The target is CusF, a Cu/Ag efflux protein from Gammaproteobacteria.

Target sequence: MKNTFVRFAAVAALSLAAITAQATVNTYQAHGSVVAVNAADQTITVKQDAVSELGWPARTFTYKANGSNVLNGIEAGQTVDVKFTSSNTFNANAHFVTPVSQ

Starting antibody Fv, with heavy chain (HC) and light chain (LC) each numbered sequentially: VH: EVQLLESGGGLVQPGGSLRLSCAVSGITFSKSLMNWVRQAPGKGLEWIGIIDGGGSAVYATWAKGRFTISRDNSKNTVYLQMNSLRAEDTAVYYCARPLFAEVSPFVMDLWGQGTLVTVSS VL: DIQMTQSPSSVSASVGDRVTITCQSSPSLYDAFLSWYQQKPGKAPKLLIYEASTLQSGVPSRFSGSGSGTDFTLTISSLQPEDFATYYCGGWDDSSNTRTFGGGTKVEIK

Co-folded model of the target and the binder:
Amino acid sequence: MKNTFVRFAAVAALSLAAITAQATVNTYQAHGSVVAVNAADQTITVKQDAVSELGWPARTFTYKANGSNVLNGIEAGQTVDVKFTSSNTFNANAHFVTPVSQ
Amino acid sequence: EVQLLESGGGLVQPGGSLRLSCAVSGITFSKSLMNWVRQAPGKGLEWIGIIDGGGSAVYATWAKGRFTISRDNSKNTVYLQMNSLRAEDTAVYYCARPLFAEVSPFVMDLWGQGTLVTVSS
Amino acid sequence: DIQMTQSPSSVSASVGDRVTITCQSSPSLYDAFLSWYQQKPGKAPKLLIYEASTLQSGVPSRFSGSGSGTDFTLTISSLQPEDFATYYCGGWDDSSNTRTFGGGTKVEIK
């Protein structure tokens, strides 16, 4: 899993880019239906399709919203795409939750 | 056939440390979740924690700070490091994992036979 | 933390009896995260049911799982001699990243 950072020193000028080599941040997308939204905890629970890039089978999973506006207008029962980041199987941060037509 | 084998159990004094191993055989690679579960004599099952393929682990609240799960994917082995052991840590220790992670990654359909840890004063 | 309350703690039954075992989750638990296990003395647990109601391969059809949310049930429709064992429910809570087992139900010969 790679993370992408837009962080460049003037490495070309110094050619020490190895010390400024950037970790790659990968974003992933899940598709599913919203089971619950918890505004107080800023979480969304989605019954989602597999995310093969992470080896996740279809699962019900709870995302932490990465910002107070991520969950605005999102309700249980909606079909959504979730754009998220994760470094492990247990935690993921949702950056965008987009309702999609059925 | 895929098998799990725990090892490293034995007798240890209170306050001591012990590292258990769980070796996986019969497959060449796995990114599956690996659980540790214990069972004190005559008692029920108690979940300790779980580790993912990348080495991130989460634990039961009672286990945090004393128990650490790690893995070496090149050896297909998961470890349980136990520190500051007490009499109540006496139990059979099992490792467990899903056999087919792509179906249900949080089930435990493959279990080892267990290894006994006895903590006695 | 999830609390799993399993009942009864034991049941005496005869071969052929219908046996029902319940688990209550607090808070509620998604079906995908509820499993049932059988354990015989001196042996590791064996998965019977996952996702609340899905029978594991090789498990006899006399075993079934039902329920959702806070209440889950394991049923053995006609008890066989090999079914005398201790049964556990187990739940995974994705929100707290914890797993909890019920206290177990010992099924004994009457």

All structures here are computed, so read every effect on binding as a prediction rather than a measurement.

## Design 1: HC 50 and 52

What do HC I50V and D52R do to the starting design? Predicted affinity is far lower. In CDR-H2, I50 lies against target F90, while D52 touches F90 and hydrogen-bonds to the backbone and side chain of target T89. The mutant has no reliable pose. Arginine probably cannot replace a compact hydrogen-bond acceptor, though the shorter valine may also contribute. The starting design stays.

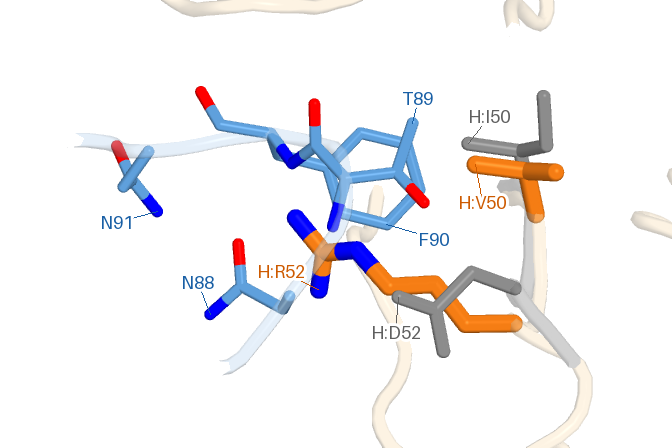
HC I50V and D52R on the earlier pose near target T89 and F90, with old side chains gray, new ones orange and target residues blue. Throughout, dashed lines are the polar contacts of just the one model drawn; some don't hold up in repeat predictions, and the text doesn't count them.

## Design 2: HC 33 and 52

How does the starting design take HC L33Y and D52Y? The calculation strongly disfavors them and finds no dependable pose. L33, in CDR-H1, shares target T89 and F90 with D52, so two added rings may crowd that loop. Neither is kept.

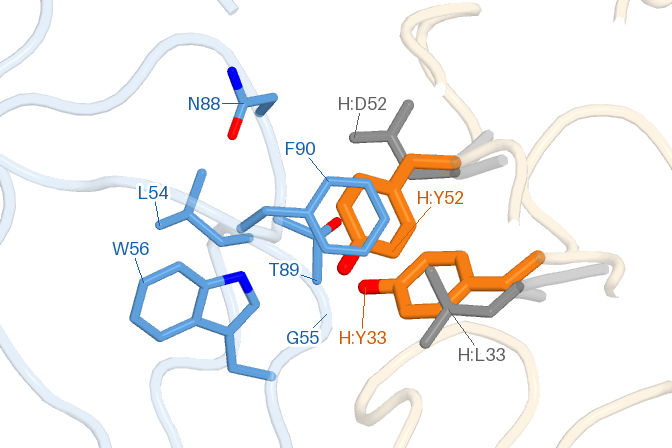
HC L33Y and D52Y on the earlier pose near target T89 and F90.

## Design 3: HC 105 and LC 32

What follows from HC P105S with LC A32E? Computed binding goes up, making this the best design so far. In CDR-L1, A32 has no steady contact, but E32 reaches target R59 and T60 and hydrogen-bonds to both the backbone and side chain of T60. An acid plausibly suits this exposed strand beside an arginine. HC 105 makes no lasting contact in either form, though an indirect effect remains possible.

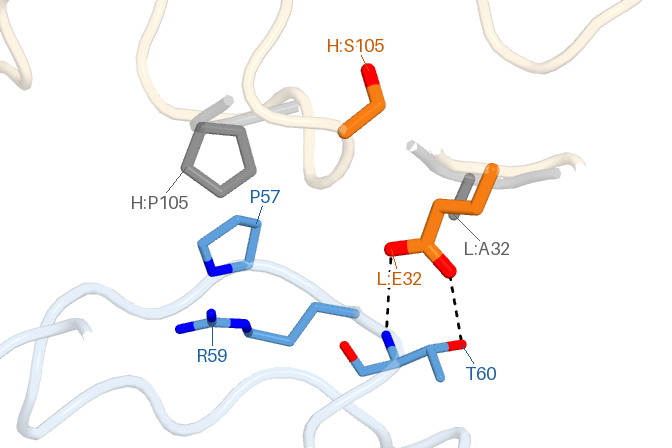
LC A32E and HC P105S with target P57, R59 and T60.

## Design 4: HC 50 and 58

What if HC I50H and V58L are added? Predicted affinity drops sharply, and both are dropped. I50 and V58 each offer a branched, nonpolar surface to target F90. The mutant cannot be placed with confidence; a polar ring and a longer neighbor may spoil the fit around the phenylalanine.

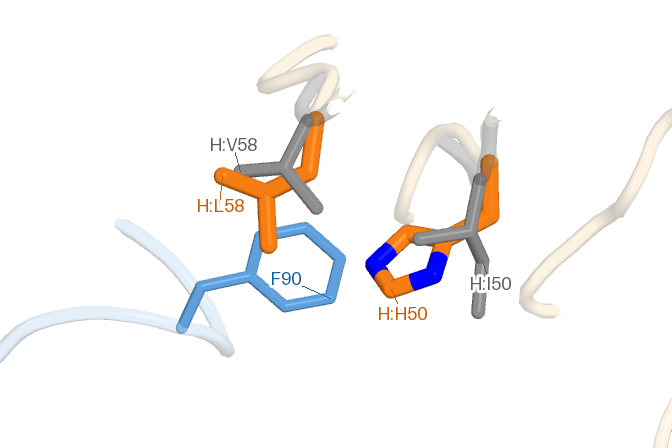
HC I50H and V58L on the earlier pose beside target F90.

## Design 5: HC 104, LC 33 and LC 94

How do HC S104Q, LC F33Y and LC D94T fare together? The modelled interface improves, and all three carry forward.

In CDR-H3, S104 touches target R59 and bonds to the backbone of target A58. The longer Q104 instead hydrogen-bonds to the target's L54 backbone and to T89, while resting on G55. LC Y33 keeps the phenylalanine's packing on target T60 and adds a bond to its backbone. In CDR-L3, T94 retains the aspartate's bond to the target T62 backbone but loses the one to its side chain. The new polar contacts probably help, but no mutation is tested alone.

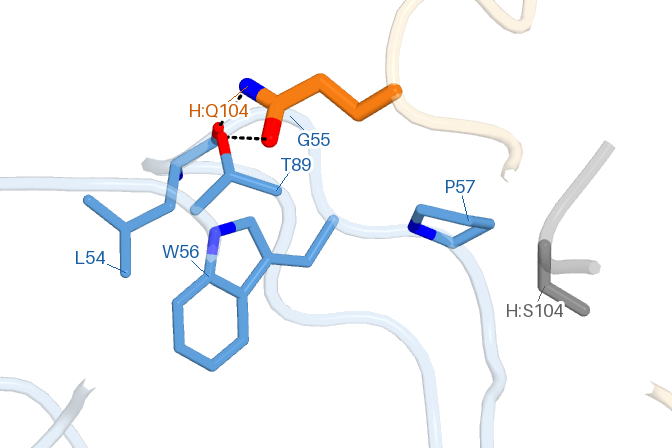
HC S104Q near target L54, G55 and T89, with the old binder laid onto the new pose.

## Design 6: HC 50 and LC 97

What is the effect of HC I50R and LC N97S? Computed binding falls steeply, so the best design so far stands. N97, in CDR-L3, packs against target F90 and hydrogen-bonds to its backbone and to target N91. No trustworthy pose emerges for the mutant. Serine may be too short for those bonds, and arginine brings charge to a nonpolar contact.

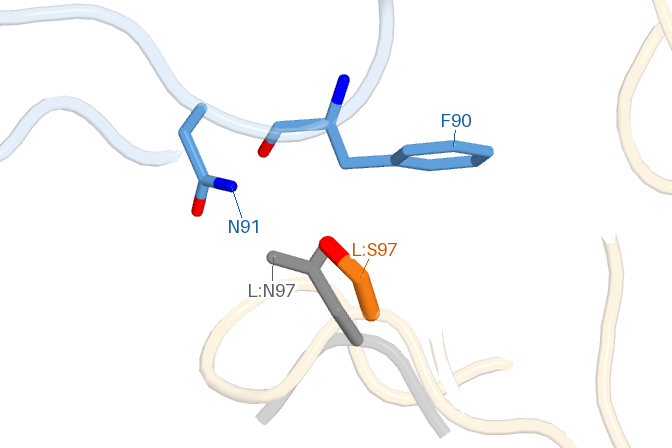
LC N97S on the earlier pose beside target F90 and N91.

## Design 7: LC 30 and 92

How do the ring swaps LC Y30H and W92Y turn out? The modelled interface deteriorates badly, and they are discarded. Y30 covers target V35, T45 and T60, whereas H30 reaches only V35. W92 touches target F90, but Y92 has no steady partner. HC F106 also loses F90 and HC Q104 loses its bonds, outweighing, it seems, new contacts from HC S56 and LC T94. The smaller rings apparently cover too little.

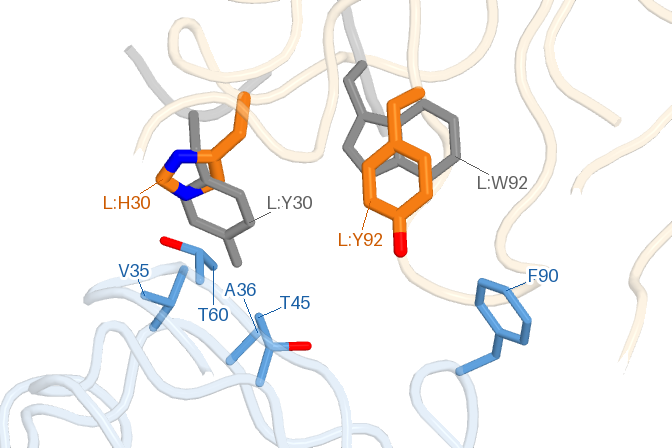
LC Y30H and W92Y with target V35, T45, T60 and F90.

## Design 8: HC 33, 52 and 104

What happens with HC L33D, D52S and Q104R? Predicted affinity is much lower, and none is retained. All three original residues contact target T89, two through hydrogen bonds. With no credible mutant pose, the cause is uncertain, but adding two charges while removing the aspartate likely disrupts that cluster.

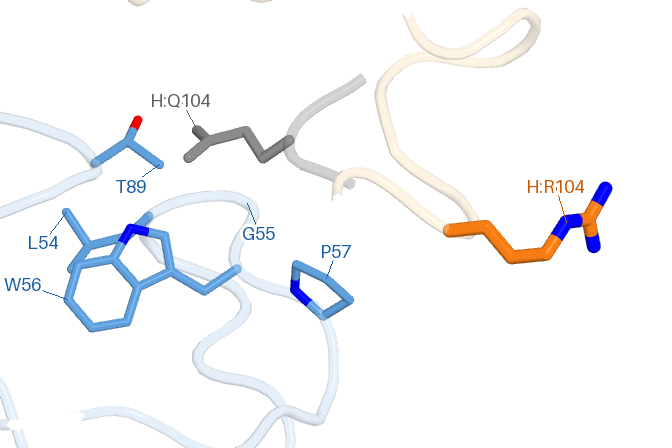
HC Q104R on the earlier pose near target L54, G55 and T89.

## Design 9: HC 56 and LC 95

What comes of HC S56Y with LC S95T? The pair is favored by the calculation and joins the best design so far. In CDR-H2, S56 touches only target N88; Y56 also packs on target F90 and hydrogen-bonds to N91. Tyrosine offers a ring for the phenylalanine and a hydroxyl for the amide, making it the likelier contributor. LC 95 only grazes target T62 either way.

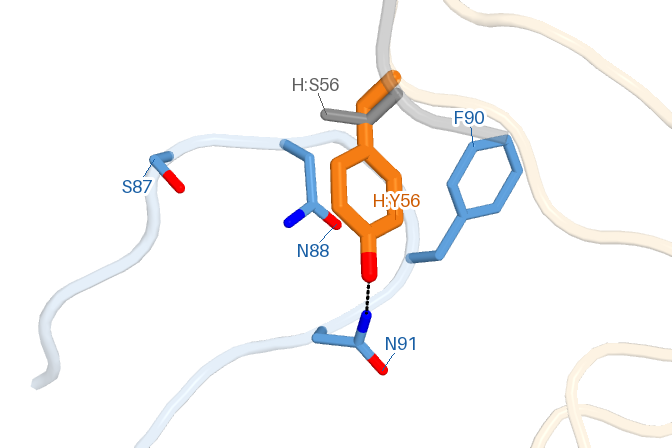
HC S56Y with target N88, F90 and N91.

## Design 10: HC 50 and LC 30

Where do HC I50S and LC Y30R lead? Computed binding goes down a long way, so both are set aside. S50 hardly reaches target F90, and R30 only skims V35 and T60 of the target patch that tyrosine covers. HC Q104 and LC Y33 lose packing too, although HC L33 gains contact with F90. Both mutated sites appear to need nonpolar surface.

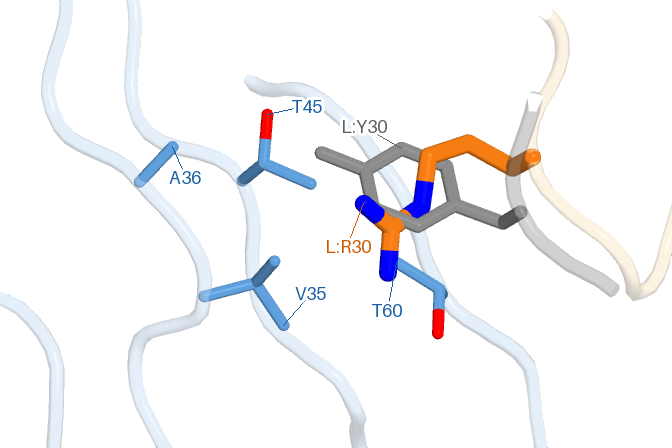
LC Y30R with target V35, T45 and T60.

## Design 11: HC 33 and 56

How does the design respond to HC L33F and Y56N? The calculation heavily disfavors the pair, which is not kept. F33 touches target T89 just as leucine does, but N56 holds only target N88, giving up F90 and N91. HC Q104 also loses its contacts with target L54, G55 and T89, perhaps because the larger ring disturbs the arrangement around T89.

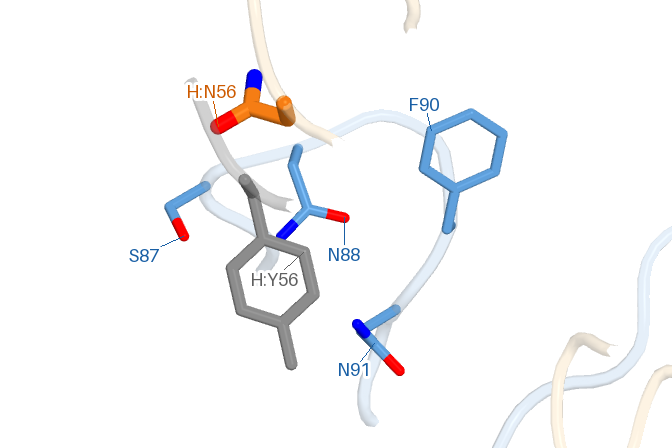
HC Y56N with target N88, F90 and N91.

## Design 12: HC 56 and LC 94

What about HC Y56S with LC T94V? Predicted affinity is lower, and the best design so far is unchanged. Returning to serine surrenders target F90 and N91, leaving only N88. In this comparison, LC T94 and V94 both merely brush the target strand around T60 and T62. That points to the lost tyrosine, though valine also removes a hydroxyl.

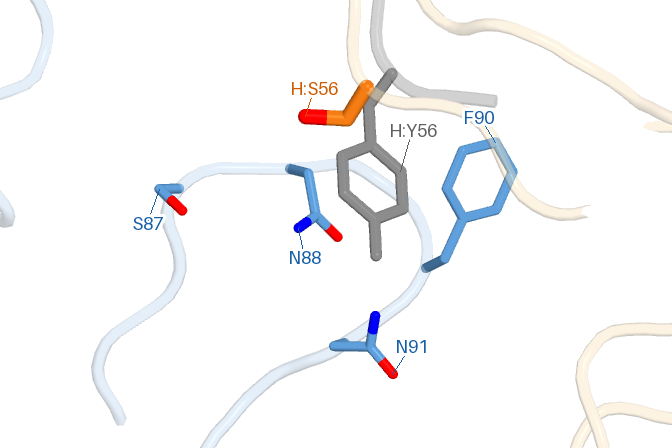
HC Y56S with target N88, F90 and N91.

## Design 13: HC 52 and 106

What do HC D52T and F106W bring? Computed binding plunges, and both are rejected. D52 and the CDR-H3 residue F106 each contact target T89 and F90; the mutant has no convincing pose. Threonine may miss the aspartate's hydrogen bonds, and tryptophan may be too bulky.

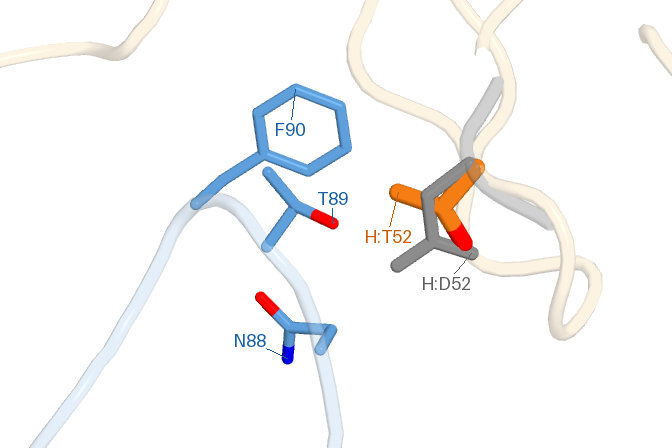
HC D52T on the earlier pose near target N88, T89 and F90.

## Design 14: HC 33 and 50

What changes with HC L33V and I50P? The modelled interface deteriorates, so leucine and isoleucine remain. V33 contacts target F90 where L33 contacts T89, and P50 still lies against F90. However, HC Q104 loses target L54, G55 and T89. Staying nonpolar may explain why this setback is milder than the others involving these positions.

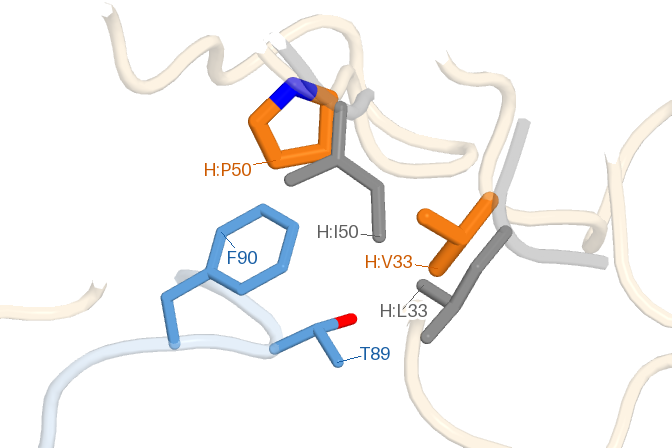
HC L33V and I50P with target T89 and F90.

## Design 15: HC 56 and 104

How do HC Y56N and Q104W compare with the best design so far? Predicted affinity is far lower, and neither carries forward. N56 keeps target N88 and gains a bond to the target S87 backbone, but loses F90 and N91. W104 packs on target P57 and T89 without glutamine's hydrogen bonds to L54, G55 and T89. The new contacts, including HC L33 with F90, apparently cannot compensate.

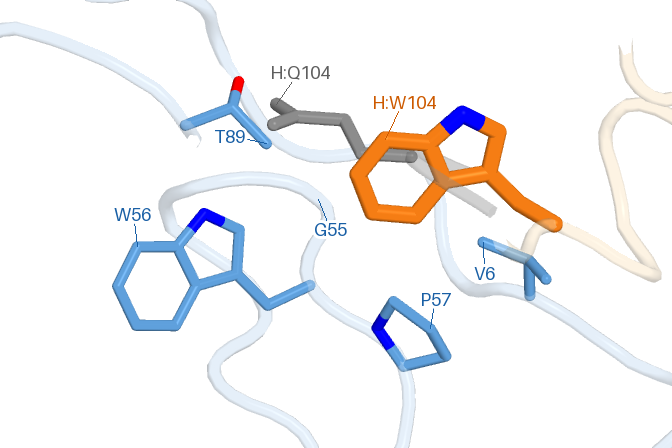
HC Q104W near target G55, P57 and T89, with the old binder laid onto the new pose.

## Design 16: HC 101 and LC 29

What results from HC A101G and LC L29V? Computed binding goes up, and this becomes the best design so far. Neither position, in CDR-H3 and CDR-L1 respectively, steadily touches the target before or after, so contacts do not explain the gain. The smaller residues might let their loops settle differently.

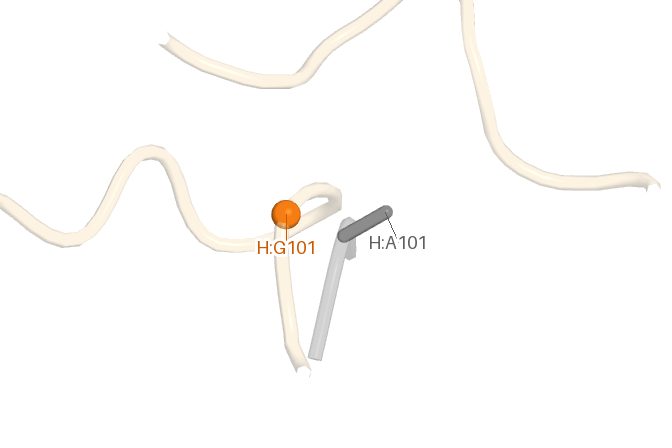
HC A101G, with no target residue close enough to draw.

## Design 17: HC 104, LC 32 and LC 33

What do HC Q104T, LC E32S and LC Y33H do together? They are strongly disfavored by the calculation and left out. T104 loses the bonds to target L54 and T89 and just grazes P57. S32 gives up target R59 and both bonds to T60, whereas H33 preserves tyrosine's packing and backbone bond at T60. Lost reach in the two shortened side chains is the likelier cause.

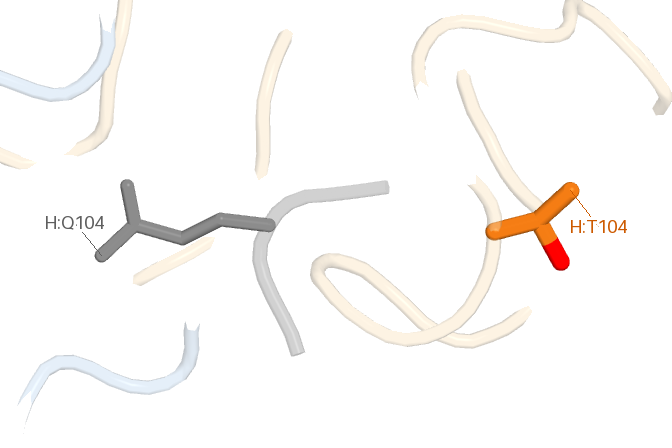
HC Q104T, with the old binder laid onto the new pose and no target residue close enough to draw.

## Design 18: HC 51 and LC 94

How do HC I51K and LC T94S fare? Computed binding goes down, and neither is adopted. I51 only brushes target F90, and K51 has no lasting contact. LC S94 bonds to the backbone of target T60 in place of T62. These small shifts leave the cause unclear; lysine might also unsettle the packing beneath CDR-H2.

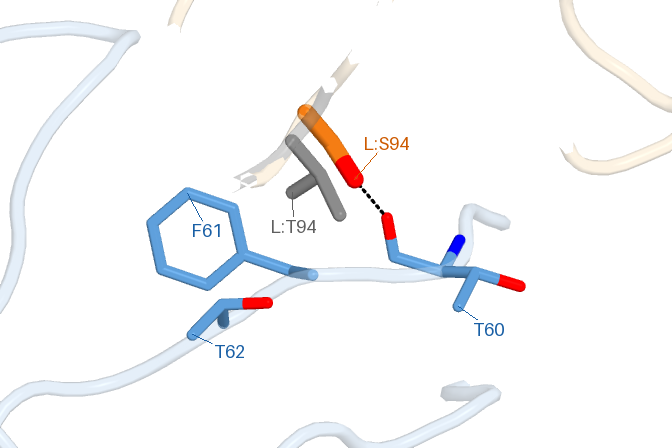
LC T94S with target T60, F61 and T62.

## What CusF wants from a binder

Design 16 is the best overall, with a confidently modelled interface and much higher predicted affinity than the start. It carries HC S56Y, A101G, S104Q and P105S, and LC L29V, A32E, F33Y, D94T and S95T.

Final sequence: VH: EVQLLESGGGLVQPGGSLRLSCAVSGITFSKSLMNWVRQAPGKGLEWIGIIDGGGYAVYATWAKGRFTISRDNSKNTVYLQMNSLRAEDTAVYYCARPLFGEVQSFVMDLWGQGTLVTVSS VL: DIQMTQSPSSVSASVGDRVTITCQSSPSVYDEYLSWYQQKPGKAPKLLIYEASTLQSGVPSRFSGSGSGTDFTLTISSLQPEDFATYYCGGWDTTSNTRTFGGGTKVEIK

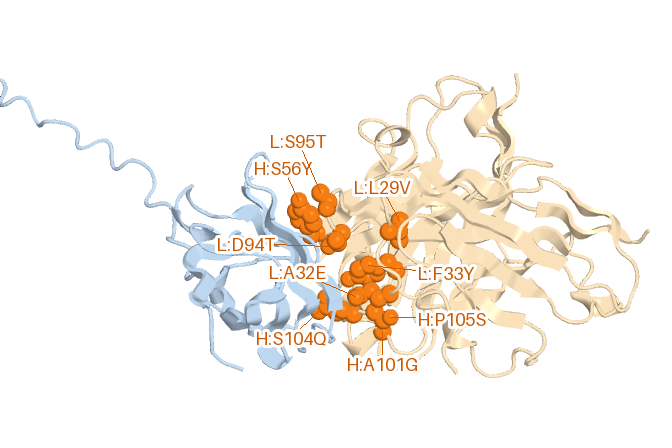
The final complex, with the target pale blue, the binder pale orange and side chains that differ from the start as orange spheres.

The predictions favor a close, largely nonpolar enclosure for target F90, formed by HC I50, Y56, V58 and F106 and LC W92. They favor well-placed hydrogen bonds along the same target loop: HC D52 to T89, LC N97 to the F90 backbone and N91, and HC Y56 to N91. HC L33 supports T89, while HC Q104 has the length and polarity to link it to the target's L54 backbone.

On the target's strands, the calculation prefers a broad aromatic at LC 30 over V35, T45 and T60, a glutamate at LC 32 beside R59 and T60, and a ring at LC 33 that can bond to the T60 backbone. LC T94 adds a less consistent bond to T62.

Because mutations always come in groups, these preferences are inferences. The predictions argue against replacing HC D52, putting polar or charged residues at HC 50, adding rings or charge at HC 33, shrinking the aromatics at HC 56, LC 30 and LC 92, or shortening the side chains that reach for hydrogen bonds at HC 104 and LC 32.